Engineer: The target is a DUF5519 family protein from Hyphomicrobiales: MKSESRFGRSITEEVRSWFGVTVTISRRGETLFMVNRREIGCLYGDSVALFRFDPALRTQLLLAGRVADHPLYPRGSGPAVRRMISETDARDVVRLIWVNYESAIAGFNRRAELAAMPVLAERMVAN

The starting binder is a nanobody, numbered sequentially along its chain: DVQLQASGGGSVQAGGSLRLSCVASQNIDDFFPLGWYRQVPGSQRERVALIGPRHKNYAGSVEGRFTISRDNAKNSIYLQMNNLKPEDSAVYYCRAPSLGSYWGQGTQVTVSS

Analyst: All structures and binding changes here are computed, not measured.

Engineer: Binder Phe32 rests against target Arg95 and Trp98. Is predicted binding worse or better with F32I?

Analyst: Neither, so Phe32 stays. Isoleucine touches the same two residues, which suggests that this contact does not require a ring.

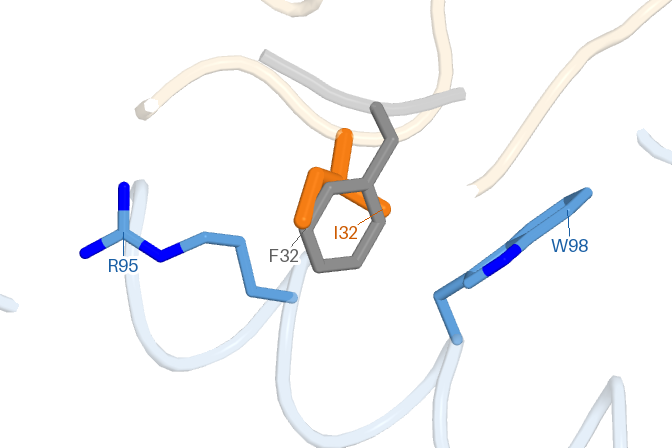
F32I, with the old side chain gray, the new one orange, and target Arg95 and Trp98 blue. Throughout, dashed lines are the polar contacts of just the one model drawn; some don't hold up in repeat predictions, and the text doesn't count them.

Engineer: Binder Leu99 touches target Phe7, Ser10, Glu87 and Ala90, with a backbone hydrogen bond to Ser10. Does L99I make the binder less sticky?

Analyst: No, it is predicted to be about equally sticky. Isoleucine reproduces those contacts, and leucine is kept.

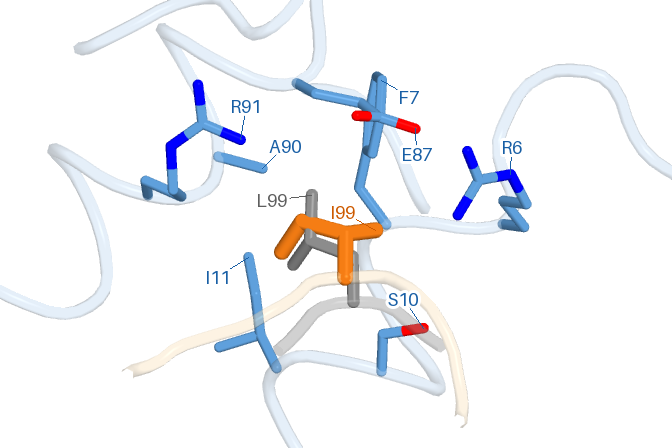
L99I beside target Phe7, Ser10, Glu87 and Ala90.

Engineer: Back at binder Phe32, against target Arg95 and Trp98, does F32Y give better affinity than the best design so far?

Analyst: No, predicted affinity is about equal, so Phe32 remains. Tyrosine keeps both contacts, and its hydroxyl seems to add little.

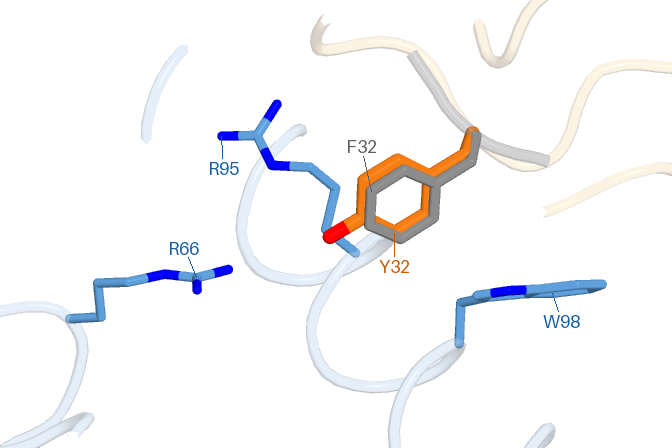
F32Y beside target Arg66, Arg95 and Trp98.

Engineer: Binder Pro53, in CDR2, only grazes target Trp98 and Glu102. After P53F, does the binder attach better?

Analyst: No, it is predicted to attach less well. Phenylalanine makes no closer contact, while binder Arg54 and His55 lose their backbone hydrogen bonds to target Glu102. Proline, which stays, may hold this loop in a useful shape.

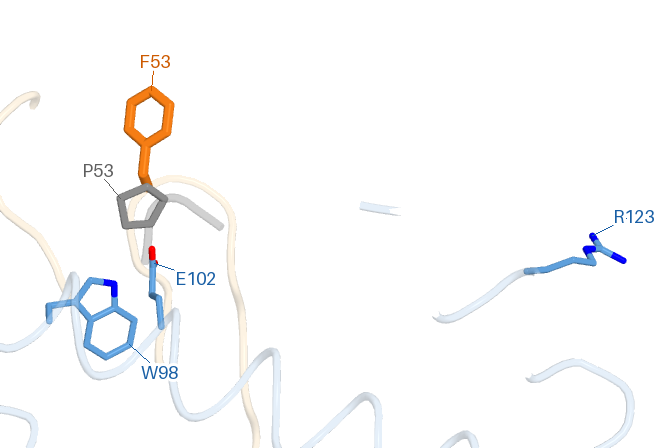
P53F with target Trp98, Glu102 and Arg123.

Engineer: Binder Asn57, also in CDR2, touches target Phe19 and hydrogen-bonds to Tyr101. Is binding worse or better with N57W?

Analyst: Far worse in the prediction, so the mutation is dropped. The binder cannot be placed with confidence, leaving no reliable contacts to explain why. Tryptophan may simply be too bulky.

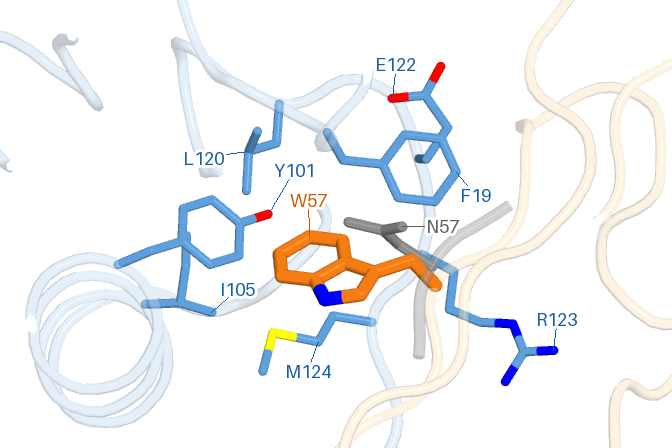
N57W with target Phe19, Tyr101, Ile105 and Met124.

Engineer: Does N57L, replacing that same asparagine beside target Phe19 and Tyr101, make the binder less sticky?

Analyst: No, it is predicted to be stickier, and this becomes the best design so far. The pose shifts, and leucine meets target Phe19, Trp98, Tyr101, Ile105 and Met124. Covering this hydrophobic patch probably outweighs the polar contacts lost, including the bond to Tyr101. New backbone hydrogen bonds from binder Gly52 and Pro53 to target Asn127 may also help.

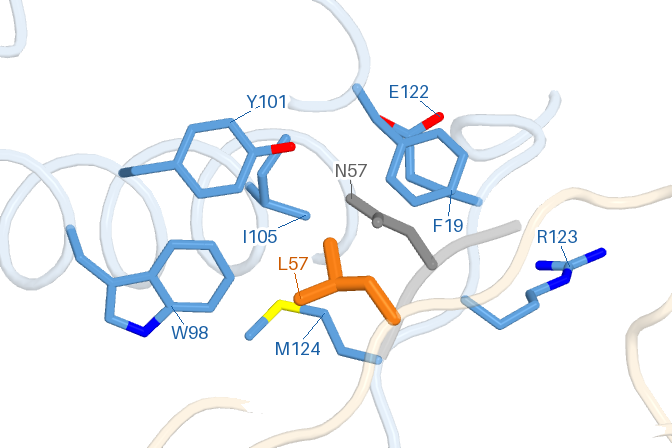
N57L among target Phe19, Trp98, Tyr101, Ile105 and Met124.

Engineer: Binder Leu50, in CDR2, lies against target Trp18, Phe19 and Trp98. Does adding L50Q give better affinity?

Analyst: Yes, predicted affinity is better, and L50Q is carried forward with N57L. Glutamine still touches target Phe19 and hydrogen-bonds to its backbone and to Tyr101. Binder Arg47 also gains hydrogen bonds to the target backbone at Arg16, Ser17 and Trp18. This aromatic region apparently offers polar partners that an amide can satisfy and leucine cannot.

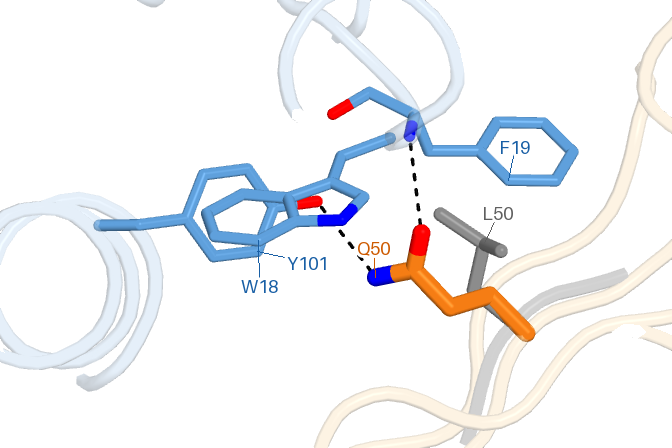
L50Q with target Trp18, Phe19 and Tyr101, the old binder laid onto the new pose.

Engineer: Binder Pro33, in CDR1, sits against target Trp18 and Trp98. After P33R, does the binder attach better?

Analyst: No, it is expected to attach less well, so Pro33 stays. Arginine keeps target Trp98 but leaves Trp18 and brings its positive charge near target Arg95. Repulsion may contribute, as may binder Arg47 losing its bonds to the target's Ser17 and Trp18 backbone.

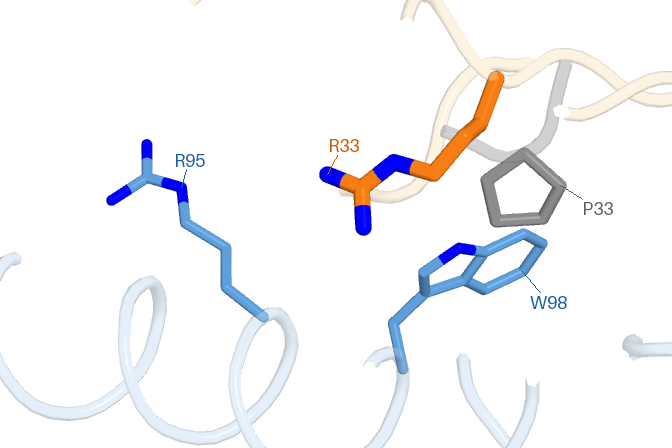
P33R with target Arg95 and Trp98, the old binder laid onto the new pose.

Engineer: Binder Leu99, in CDR3, now touches target Ser10, Ile11, Ala90 and Arg91. Is binding worse or better with L99I in this design?

Analyst: Predicted binding is far worse, so leucine stays. Isoleucine trades target Ile11 and Arg91 for Phe7 and Glu87. Hydrogen bonds from binder Arg47 to target Trp18 and binder Ser98 to target Glu14 disappear. The same mutation is neutral in the starting design, so the present pose seems less tolerant of branching near the backbone.

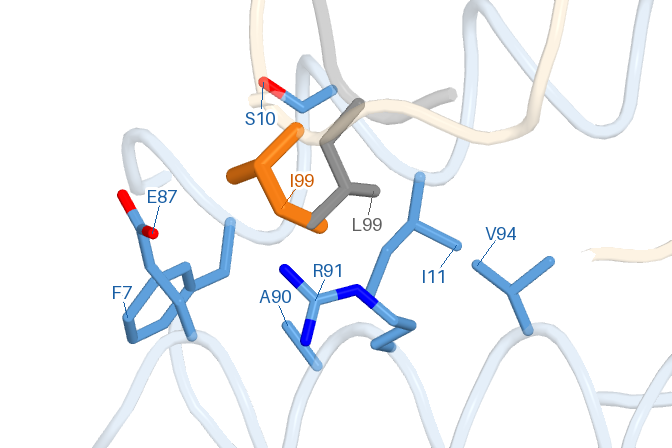
L99I among target Phe7, Ser10, Ile11, Glu87, Ala90 and Arg91.

Engineer: Binder Leu57 now contacts target Phe19 and Met124. With L57K, does the binder become less sticky?

Analyst: No, it is modelled as about equally sticky, and Leu57 is kept. In a shifted pose, lysine lies against target Phe19 and Ile105. Its flexible hydrocarbon stem probably stands in for leucine.

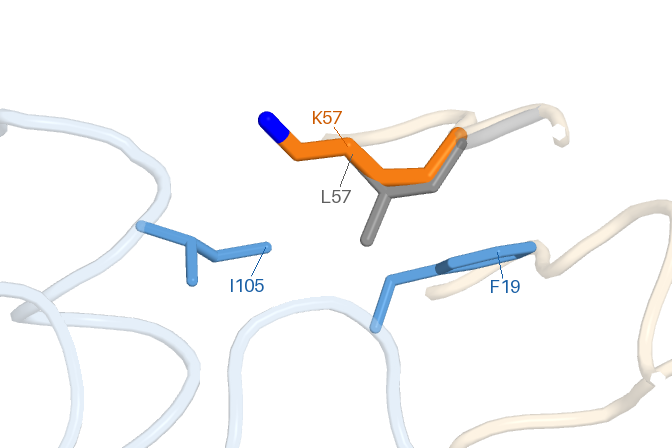
L57K with target Phe19 and Ile105, the old binder laid onto the new pose.

Engineer: Binder His55, in CDR2, leans on target Trp98 and Ile105. Does H55K give better affinity than the best design so far?

Analyst: No, computed affinity is poorer, so His55 remains. The pose shifts, and lysine touches target Ile105 and Ala106 but not Trp98. Binder Tyr37 and Arg47 also lose hydrogen bonds to the target backbone, and either loss could matter.

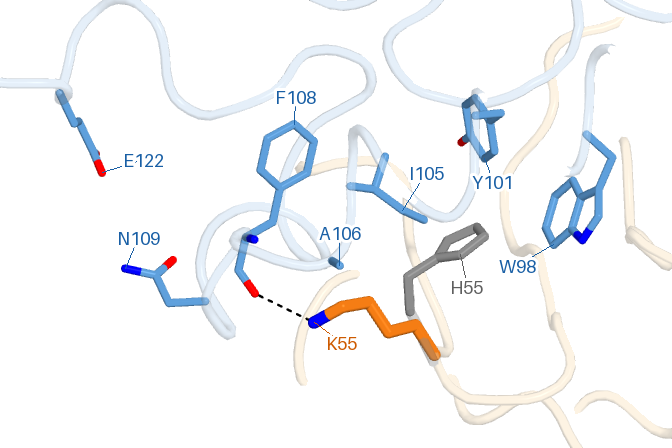
H55K near target Trp98, Ile105 and Ala106.

Engineer: Binder Gln50 hydrogen-bonds to target Tyr101 and the Phe19 backbone. After Q50I, does the binder attach better?

Analyst: No, it is predicted to attach far less well, and glutamine stays. Isoleucine touches target Trp18, Phe19 and Trp98, like the original leucine, but cannot make the amide's bonds. Binder Tyr37 and Arg47 lose bonds to the target backbone too. Both hydrophobic residues trail glutamine, suggesting that the polar network is what counts here.

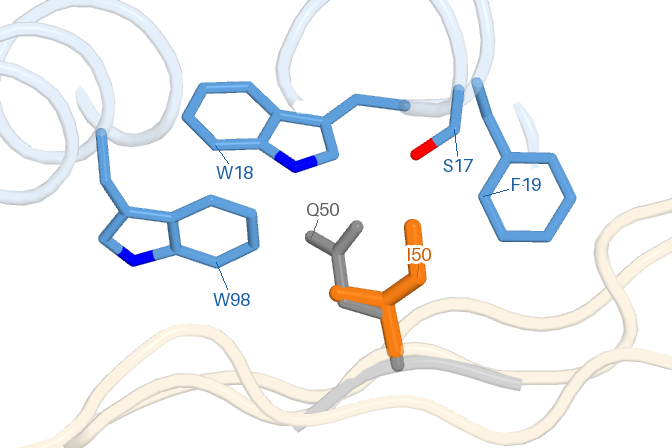
Q50I with target Ser17, Trp18, Phe19 and Trp98, the old binder laid onto the new pose.

Engineer: Returning to binder Pro33, against target Trp18 and Trp98, is binding worse or better with P33V?

Analyst: Worse, by the prediction, so proline is retained. Valine touches both tryptophans, yet binder Tyr37 and Arg47 lose hydrogen bonds to the target backbone. Since charged and uncharged replacements both disturb Arg47, proline's rigid shape may help seat the wider interface.

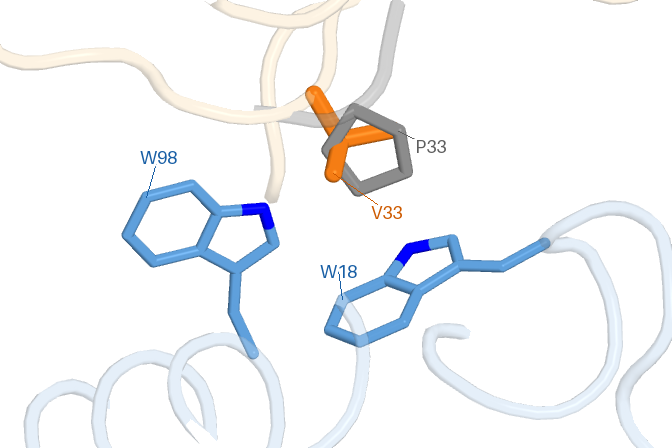
P33V beside target Trp18 and Trp98.

Engineer: Binder His55 contacts target Trp98 and Ile105. Does H55Y make the binder less sticky?

Analyst: Yes, it is predicted to be less sticky, so histidine stays. Tyrosine instead meets target Glu102, Met124 and Ala126, with a backbone hydrogen bond to Glu102. As with lysine, the Trp98 contact goes and binder Arg47 loses bonds to the target backbone, which probably outweighs the gains.

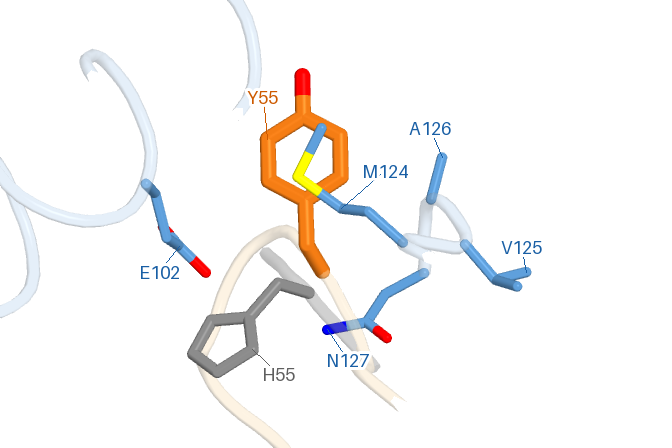
H55Y with target Glu102, Met124 and Ala126, the old binder laid onto the new pose.

Engineer: Binder Tyr58, in CDR2, only brushes target Phe19 and Glu122. Does Y58F give better affinity?

Analyst: No, predicted affinity is about equal, and Tyr58 is kept. Phenylalanine touches target Arg123, and its backbone hydrogen-bonds to that of Ala121. Binder Leu57 and Glu63 lose their packing against target Met124 and Arg123 respectively, so the changes may cancel.

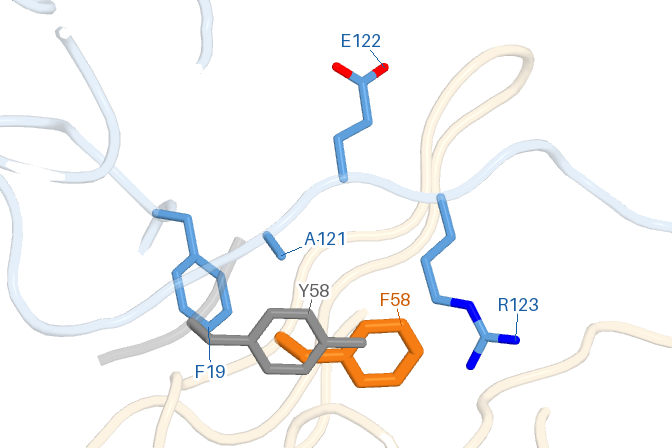
Y58F near target Phe19, Ala121, Glu122 and Arg123.

Engineer: Binder Phe32, in CDR1, now rests only on target Trp98. After F32L, does the binder attach better?

Analyst: No, it is expected to attach far less well, so Phe32 stays. Leucine loses target Trp98 and scarcely reaches Arg95. Binder Pro33 also leaves target Trp18, and binder Pro53 leaves Trp98. Loosened packing around both tryptophans is the likely cost.

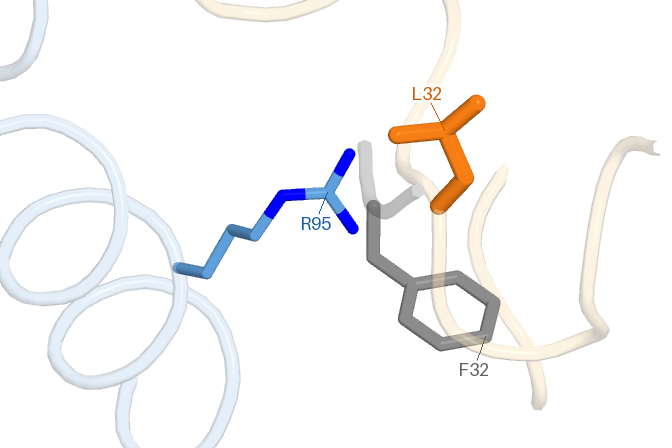
F32L near target Arg95.

Engineer: At that same contact between binder Phe32 and target Trp98, is binding worse or better with F32W?

Analyst: Neither; predicted binding is about unchanged, and phenylalanine remains. The pose shifts, but tryptophan still reaches target Trp98. Every tolerated replacement here keeps that contact, suggesting that it matters more than the exact side chain.

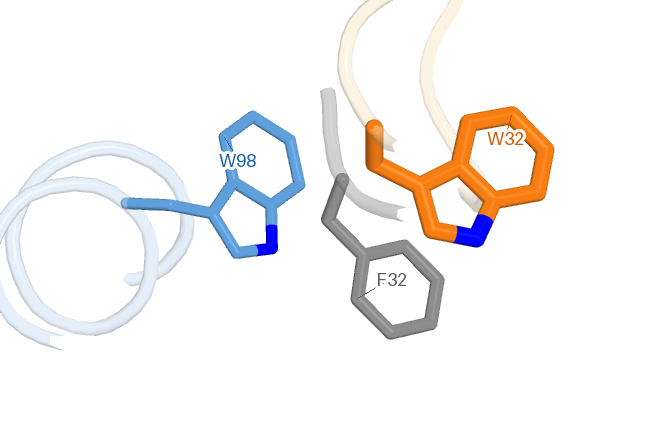
F32W beside target Trp98.

Engineer: Binder Leu57 lies against target Phe19 and Met124. With L57W, does the binder become less sticky?

Analyst: Yes, far less sticky in the prediction, so leucine stays. Tryptophan keeps both contacts, and although binder Arg47 loses its bond to the target's Trp18 backbone, other contacts form. The contacts alone do not explain so large a drop, but excess bulk would fit N57W too.

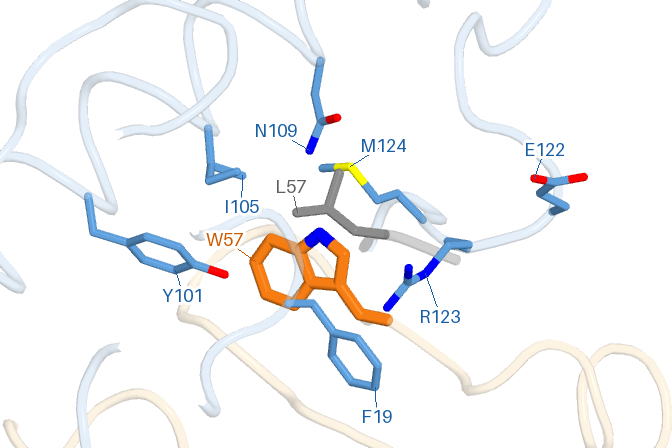
L57W among target Phe19, Tyr101, Ile105, Arg123 and Met124.

Engineer: Which design is best overall?

Analyst: The one carrying N57L and L50Q, predicted to bind far better than the start: DVQLQASGGGSVQAGGSLRLSCVASQNIDDFFPLGWYRQVPGSQRERVAQIGPRHKLYAGSVEGRFTISRDNAKNSIYLQMNNLKPEDSAVYYCRAPSLGSYWGQGTQVTVSS

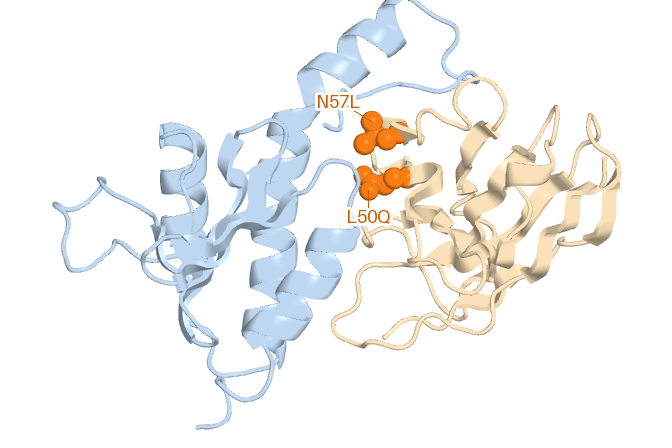
The final complex, with the target pale blue, the binder pale orange, and binder Gln50 and Leu57 as orange spheres.

Engineer: What does this target want from a binder?

Analyst: The predictions favor hydrogen bonds to the target backbone from Arg16 to Phe19, supplied by binder Gln50 and framework residues Tyr37 and Arg47. Most weaker variants of the best design lose the bond from Arg47 to target Trp18.

Around that network, they favor well-fitted packing. Binder position 57 suits leucine, or lysine's flexible stem, against target Phe19. Position 32 needs to reach target Trp98, as phenylalanine and tryptophan do, alongside binder Pro33, Pro53 and His55. Position 99 suits leucine against target Ile11, Ala90 and Arg91. Binder Arg54, Glu63 and Arg95 form modelled salt bridges to target Glu102, Arg123 and Glu14 respectively, though no mutation tests them directly.

The predictions disfavor leucine or isoleucine at binder position 50, tryptophan at 57, leucine at 32, and the replacements tried for Pro33, Pro53 and His55. They also disfavor isoleucine at 99 in the improved design, so a mutation tolerated in one setting needs checking again once the interface changes.